Engineer: The target is an FMN flavoprotein from Mycobacteriales: MTDLKMTAAERTEFLGDNHVAIIAIERTDKPPLAVPIWYRLDEAGDIEIWTELGSLKERCIRASGRFSLAVQQETTPYRYVSVGGPASIRESATSADVLPIVRRYVSDDEMDDYLAENYTDKAVLITMRPEVWNSADYSKE

The starting binder is a nanobody, numbered sequentially rather than by an antibody scheme: QLQLVESGGGLVQAGGSMRLSCAASRNVEYYAIGWHRQAPGKQRELVAKIALTSTDYADSVKGRFTISRDNTKNTVYLQMNSLKVEDTAVYYCAAEPIPTDSVYWGQGTQVTVSS

Folding the sequences together gives this model.
Amino acid sequence: MTDLKMTAAERTEFLGDNHVAIIAIERTDKPPLAVPIWYRLDEAGDIEIWTELGSLKERCIRASGRFSLAVQQETTPYRYVSVGGPASIRESATSADVLPIVRRYVSDDEMDDYLAENYTDKAVLITMRPEVWNSADYSKE
Amino acid sequence: QLQLVESGGGLVQAGGSMRLSCAASRNVEYYAIGWHRQAPGKQRELVAKIALTSTDYADSVKGRFTISRDNTKNTVYLQMNSLKVEDTAVYYCAAEPIPTDSVYWGQGTQVTVSS
């Protein structure tokens, strides 16, 4: 059997590429919330996401204290990383706090308009410490 | 503020086709864009959604409706084929930024399917 697992260095490289993730957040008596999310790896190797105080994502993370992130490459060779762990919430995130996440997805020439439209003082920055990993790299097949 | 303007609605006979357009005031590549509809006396329901390359459709329209986008024109389309009288509704375009739960709505365009 070919081992498809990624090394730690390969996972870090893959997560550093420009991907939109699916966040999965457990809920009591309901299926997990699973929706697209933007993320970055910070300098400590933690996952950072941005959302708003009172959003469904924020409320579910606050209740559970953790989340998982799934990231995939949709072109061949197929690759994916799943990572989960405990999360902490920082309220009153500034535009400077969210910018490192947003610039992975929004071009420089559209950034000012995007932030003016979508950033408010309700912004929260959520940091997850990676503890549980799953991965596959089908180029190793 | 992001503005969305729907067009392309009107009267069409059952079995016919129609294409709706949702023109955005700026690039919406960074948003999940959806078409919703509201028939008289009914709740507004999601019909189709596109986010980057992913698409999703309500069961009632699968195989008949196709959502697509043209980023050079900041426009999202809903191609509606094999139209049924049950498809009669006001169709709304909606944009959702990925980080937040905000939703930006258009004014709506009427689609009427006659038998």

What does the site look like?

Analyst: Every structure and binding outcome here is computed rather than measured. The target offers a hydrophobic patch of V20, P36, I37, W38 and W50, with E52 and K57 nearby, and a helical stretch bearing E110, Y114, E117 and N118. The binder's CDR3 and CDR1 loops each reach both patch and helix, while CDR2 touches target V20.

Engineer: Where does D101H stand relative to the starting design, our first parent?

Analyst: Binder D101, in CDR3, forms a salt bridge with target K57, touches S55 and hydrogen-bonds to the L56 backbone. The candidate is predicted to fall far behind, with no reliable bound pose. Histidine is bulkier and lacks the negative charge that probably suits the lysine. The parent stays.

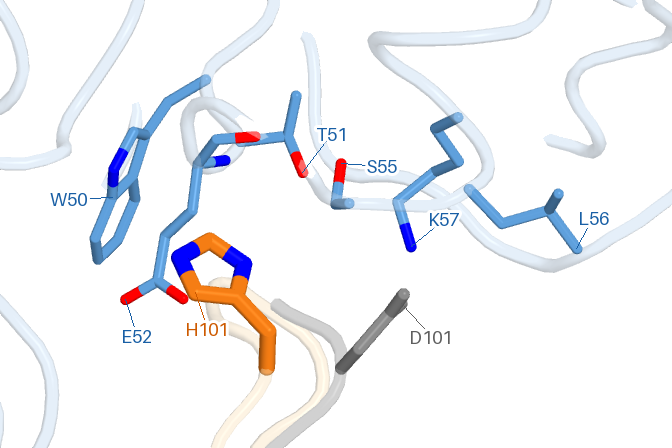
D101H is laid onto the parent's pose, with the old side chain gray, the new one orange and target residues, including S55, L56 and K57, blue. The close-ups each come from a single predicted structure, whose polar contacts are dashed; only those that persist from model to model count as bonds in the text.

Engineer: How does P97D stack up against the parent?

Analyst: Binder P97, in CDR3, rests against target N118. The candidate comes out ahead in predicted binding and becomes the parent. Aspartate keeps that contact and also touches and hydrogen-bonds to target Y114, a plausible source of the gain. Nearby, the binder's I98 backbone gains a bond to target K57 and binder T100 reaches W50, while binder D101 lets go of S55 and L56.

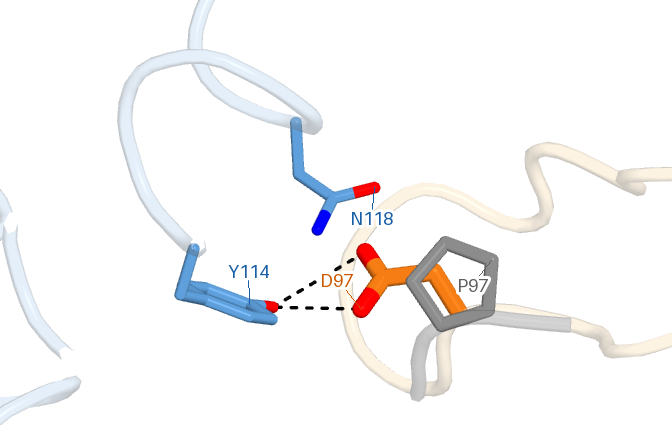
P97D is shown with target Y114 and N118.

Engineer: Would P99V be a step backward?

Analyst: Binder P99, in CDR3, lies against target W38 and W50, and its backbone bonds to T51. Yes, predicted binding worsens greatly, and no dependable pose emerges. Valine is also hydrophobic, so the loop may depend on proline's ring shape and backbone restraint.

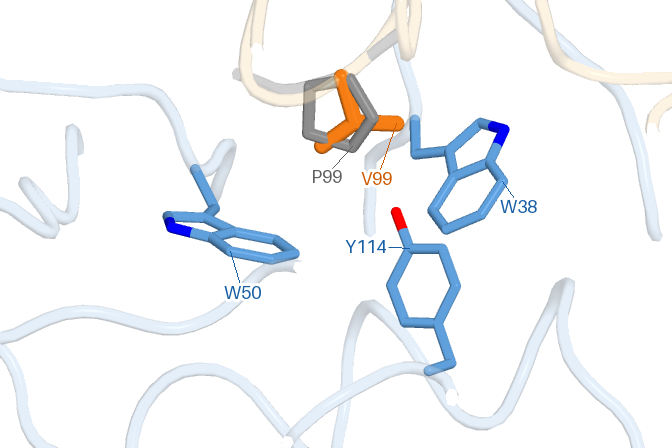
P99V is shown with target W38, W50 and Y114.

Engineer: Where does R26F with T100A stand?

Analyst: Binder R26, in CDR1, only grazes the target helix around E117 in this parent, while T100, in CDR3, contacts target W50 and E52. The pair is predicted to land far behind and cannot be placed with confidence. Losing a positive charge near an acidic helix could hurt, as could shrinking the threonine, but the effects cannot be separated.

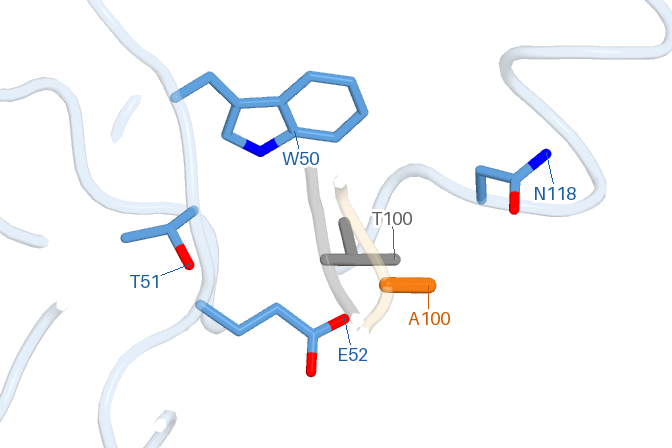
T100A is shown with target W50, T51, E52 and N118.

Engineer: How does P99F compare with the parent?

Analyst: This replaces the binder's proline against target W38 and W50 with an aromatic ring. It trails far behind in the prediction, without a credible pose. Phenylalanine can pair well with tryptophan, but here it probably crowds the site or changes the loop's shape.

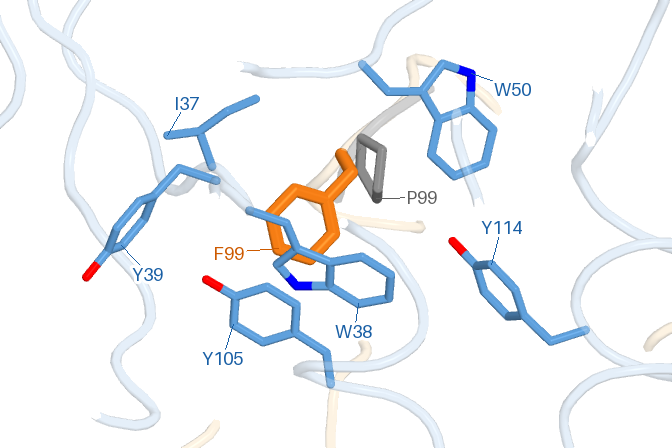
P99F is laid onto the parent's pose near target W38, W50, Y105 and Y114.

Engineer: Would T100H set the binder back?

Analyst: Binder T100 sits against target W50 and E52. Yes, modelled binding drops sharply, and the pose is too uncertain to read. The imidazole ring may be too large for the space threonine fills.

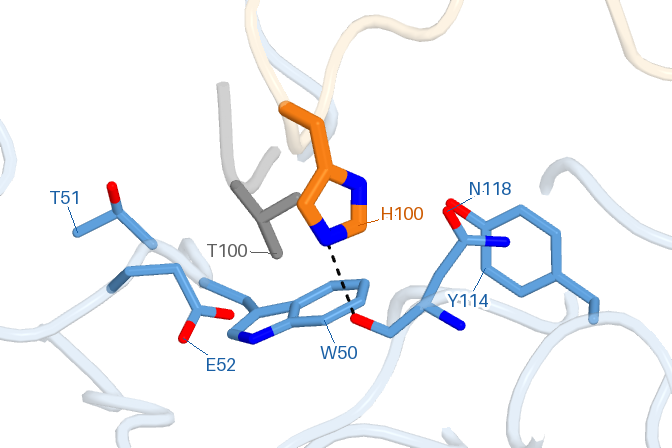
T100H is shown with target W50, E52 and N118.

Engineer: Where does Y30T stand relative to the parent?

Analyst: Binder Y30, in CDR1, contacts target W38, Y105 and V106, and hydrogen-bonds to E110 and the S107 backbone. The candidate is predicted to be about level, so the parent stays. Threonine retains only the W38 contact, and the contacts do not explain why losing the rest costs so little.

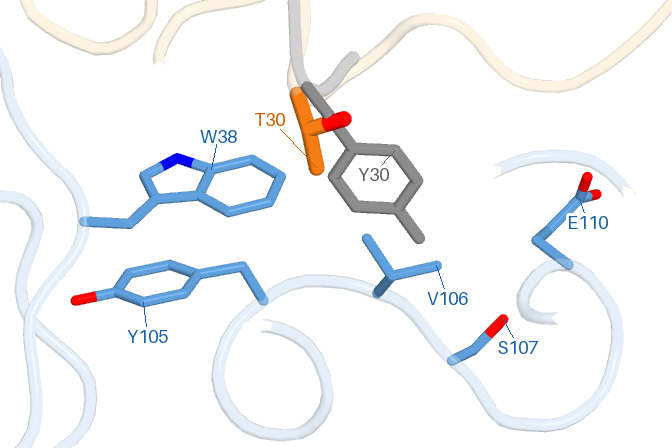
Y30T is shown with target W38, Y105, V106, S107 and E110.

Engineer: How does T100S stack up?

Analyst: This removes a methyl group from the binder threonine that meets target W50 and E52. Its predicted binding is behind the parent's. Serine still touches E52 but no longer W50, suggesting that the methyl supplies useful packing against the tryptophan.

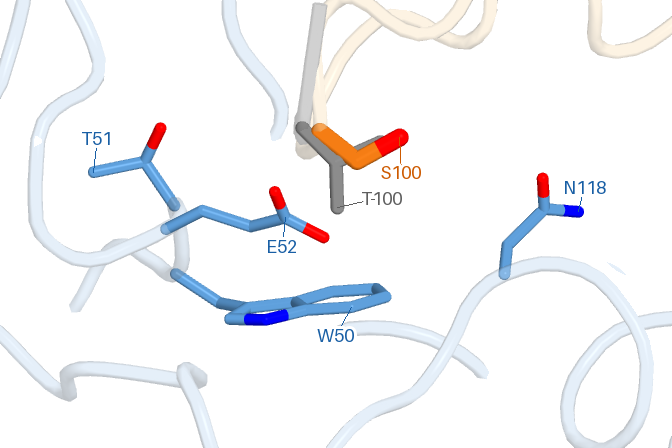
T100S is shown with target W50, T51, E52 and N118.

Engineer: Would P99E with D101E be a step backward?

Analyst: Binder P99 lies against the target's tryptophans, and binder D101 pairs with target K57. Yes, a large one by prediction, with no trustworthy pose. A charge in the proline's hydrophobic seat is a likely cause, but the pair cannot tell us whether the longer acid at 101 is tolerated.

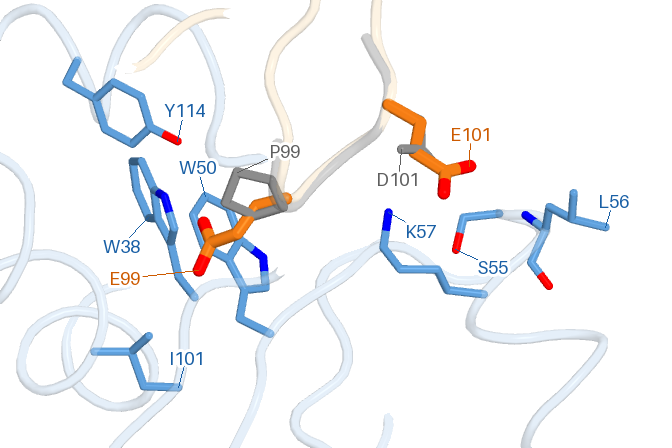
P99E and D101E are laid onto the parent's pose near target W38, W50 and K57.

Engineer: Where does A51L stand?

Analyst: Binder A51, in CDR2, has no consistent contact with the target. The candidate is predicted to be far ahead and becomes the parent, carrying P97D with it. Leucine reaches target P36, probably covering hydrophobic surface that alanine is too short to meet. The interface also shifts: the binder's Y30 backbone bonds to target W38 and its N27 backbone to E110, while its I98 backbone loses the bond to K57.

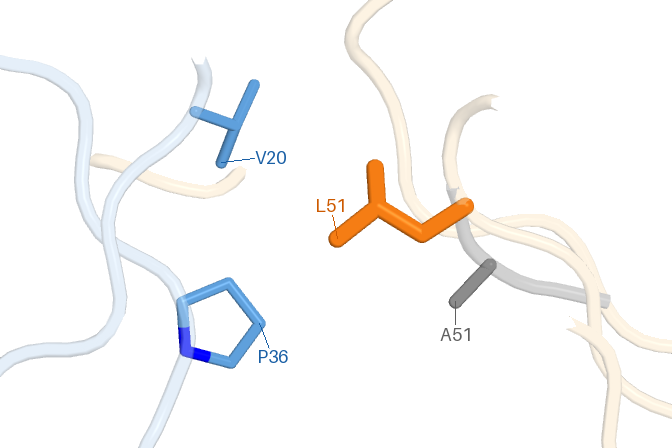
A51L is shown with target V20 and P36.

Engineer: How does D97P fare against this parent?

Analyst: Binder D97 touches and hydrogen-bonds to target Y114. Restoring proline puts predicted binding behind. Proline still touches Y114 but makes no hydrogen bond, which suggests aspartate's polar end remains useful alongside binder L51.

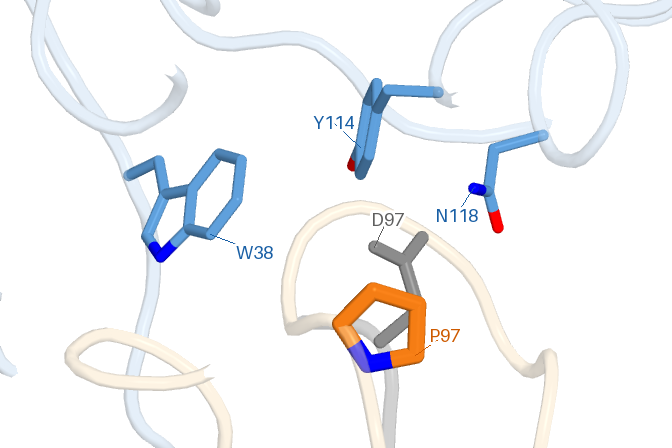
D97P is shown with target W38, Y114 and N118.

Engineer: Would R26K with I98L lose ground?

Analyst: Binder R26 now contacts target E110 and Y114 and forms a salt bridge with E117. Binder I98, in CDR3, lies along target P36, I37 and W38. Yes, binding is expected to worsen. Lysine keeps only the salt bridge, and leucine loses I37 while gaining a backbone bond to target K57. Binder Y30 also loses its backbone bond to W38. Altered side-chain shape may be responsible, though neither mutation is isolated.

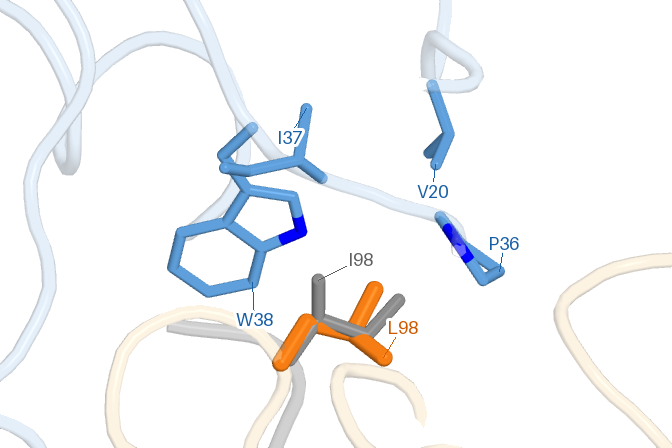
I98L is shown with target V20, P36, I37 and W38.

Engineer: Where does Y30F stand relative to the parent?

Analyst: Here binder Y30 touches target V20, W38 and Y105, with its backbone bonded to W38. The prediction puts the candidate roughly level, and tyrosine stays. Phenylalanine preserves all those contacts, so the hydroxyl appears dispensable.

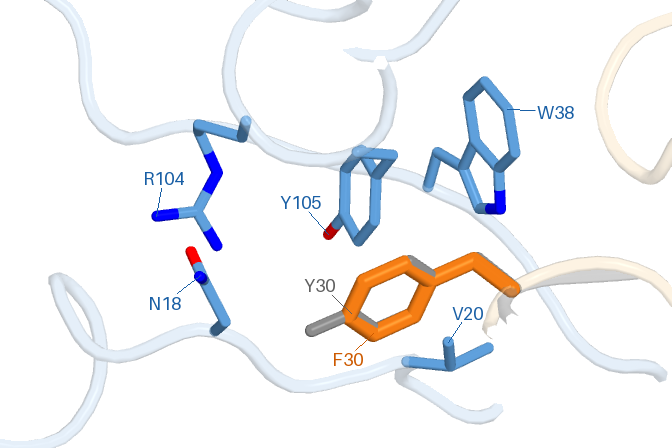
Y30F is shown with target V20, W38 and Y105.

Engineer: How does D97Q stack up?

Analyst: This exchanges the binder aspartate bonded to target Y114 for a longer, neutral amide. It falls behind in computed binding. Yet glutamine touches and hydrogen-bonds to both target Y114 and N118, so its own contacts do not explain the decline. Aspartate's charge or shorter reach may matter beyond the hydrogen bond.

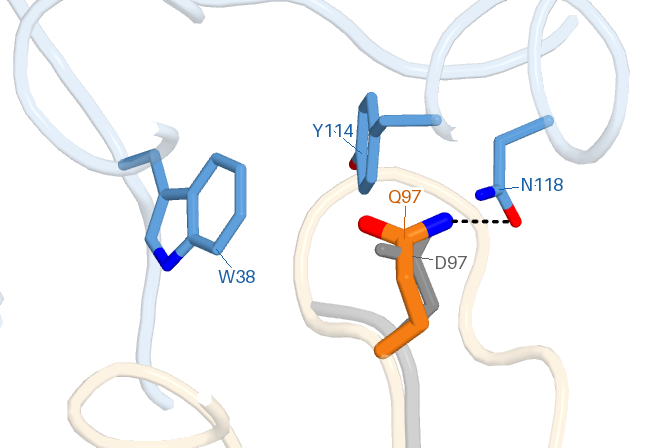
D97Q is shown with target W38, Y114 and N118.

Engineer: Would R26M with I98M be a step backward?

Analyst: Binder R26 pairs with target E117, and binder I98 covers target P36 through W38. Yes, predicted binding weakens. Binder M26 touches target D113 but forms no salt bridge, while M98 loses I37 and gains a backbone bond to K57. Binder Y30 again loses its bond to W38. The resemblance to the leucine candidate suggests isoleucine's branching suits this strand, but both candidates also remove the arginine.

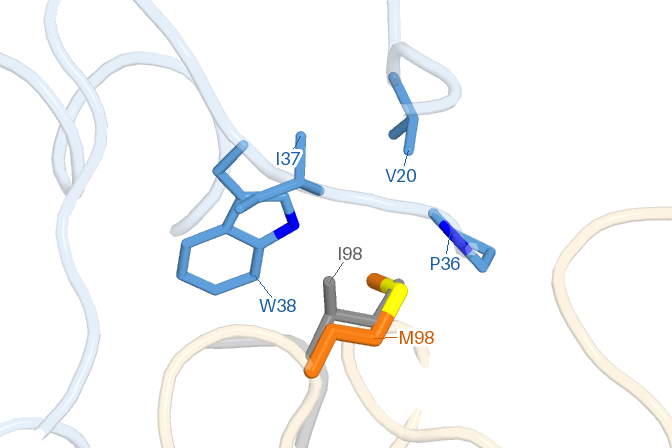
I98M is shown with target V20, P36, I37 and W38.

Engineer: Where does A32I with S102K stand?

Analyst: Binder A32, in CDR1, makes no lasting target contact, and S102, in CDR3, only brushes target N118. The pair is predicted to be ahead and becomes the parent. Binder I32 just grazes target P36, K102 hydrogen-bonds to the target's E117 backbone, and binder D97 regains contact with N118. A long, positive side chain plausibly suits this acidic helix, but either mutation could supply the gain.

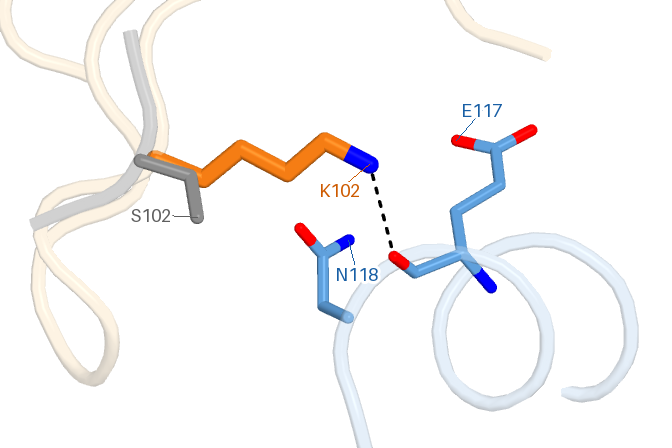
S102K is shown with target E117 and N118.

Engineer: How does L52F with Y104P compare?

Analyst: Binder L52, in CDR2, touches target V20, and Y104, in CDR3, hydrogen-bonds to target N118. The candidate is behind the parent in modelled binding. Phenylalanine keeps the V20 contact, whereas proline has no stable hold on the target. The lost bond or a constrained backbone could explain this, though the larger residue at 52 may contribute.

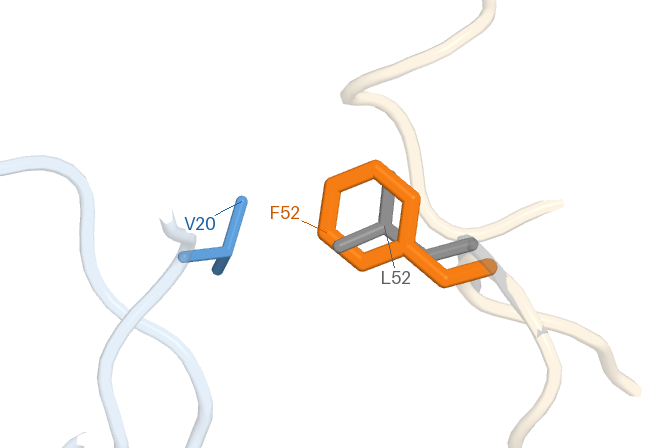
L52F is shown with target V20.

Engineer: Would P99D set the binder back?

Analyst: Binder P99 still rests against target W38 and W50. Yes, predicted binding is far worse, with no convincing pose. Aspartate puts a charge beside the aromatic rings and, like every replacement tried here, probably disturbs a loop shape that proline supports.

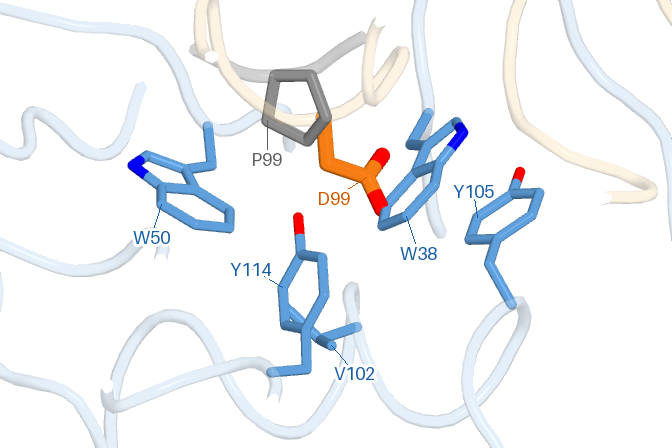
P99D is laid onto the parent's pose near target W38, W50 and Y114.

Engineer: Which design is best overall?

Analyst: The one carrying A32I, A51L, P97D and S102K, which has a confidently modelled interface and is predicted to bind far better than the start: QLQLVESGGGLVQAGGSMRLSCAASRNVEYYIIGWHRQAPGKQRELVAKILLTSTDYADSVKGRFTISRDNTKNTVYLQMNSLKVEDTAVYYCAAEDIPTDKVYWGQGTQVTVSS

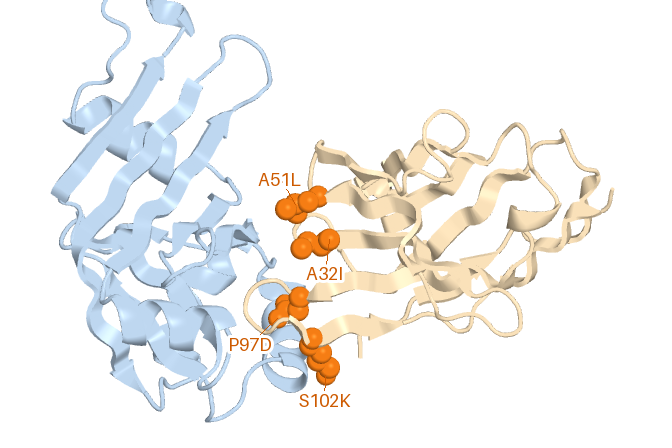
The final complex is shown with the target pale blue, the binder pale orange and the side chains that differ from the start as orange spheres.

Engineer: What does this target want from a binder?

Analyst: The predictions favor a closely fitted CDR3, with aspartate at 97 facing target Y114, proline at 99 against W38 and W50, threonine at 100 beside W50, and aspartate at 101 paired with K57. In CDR2, they strongly favor leucine over alanine at 51, where it reaches target P36.

On evidence from paired mutations only, they also favor isoleucine at 98 along the target's P36 to W38 strand, isoleucine at 32, arginine at 26 and lysine at 102 near target E117, and tyrosine at 104 by N118. Binder position 30 is more tolerant, accepting threonine or phenylalanine.

They argue against replacing the proline at 99, putting histidine at 100 or 101, or trimming the threonine at 100. Extra contacts alone, as with glutamine at 97, do not ensure better predicted binding.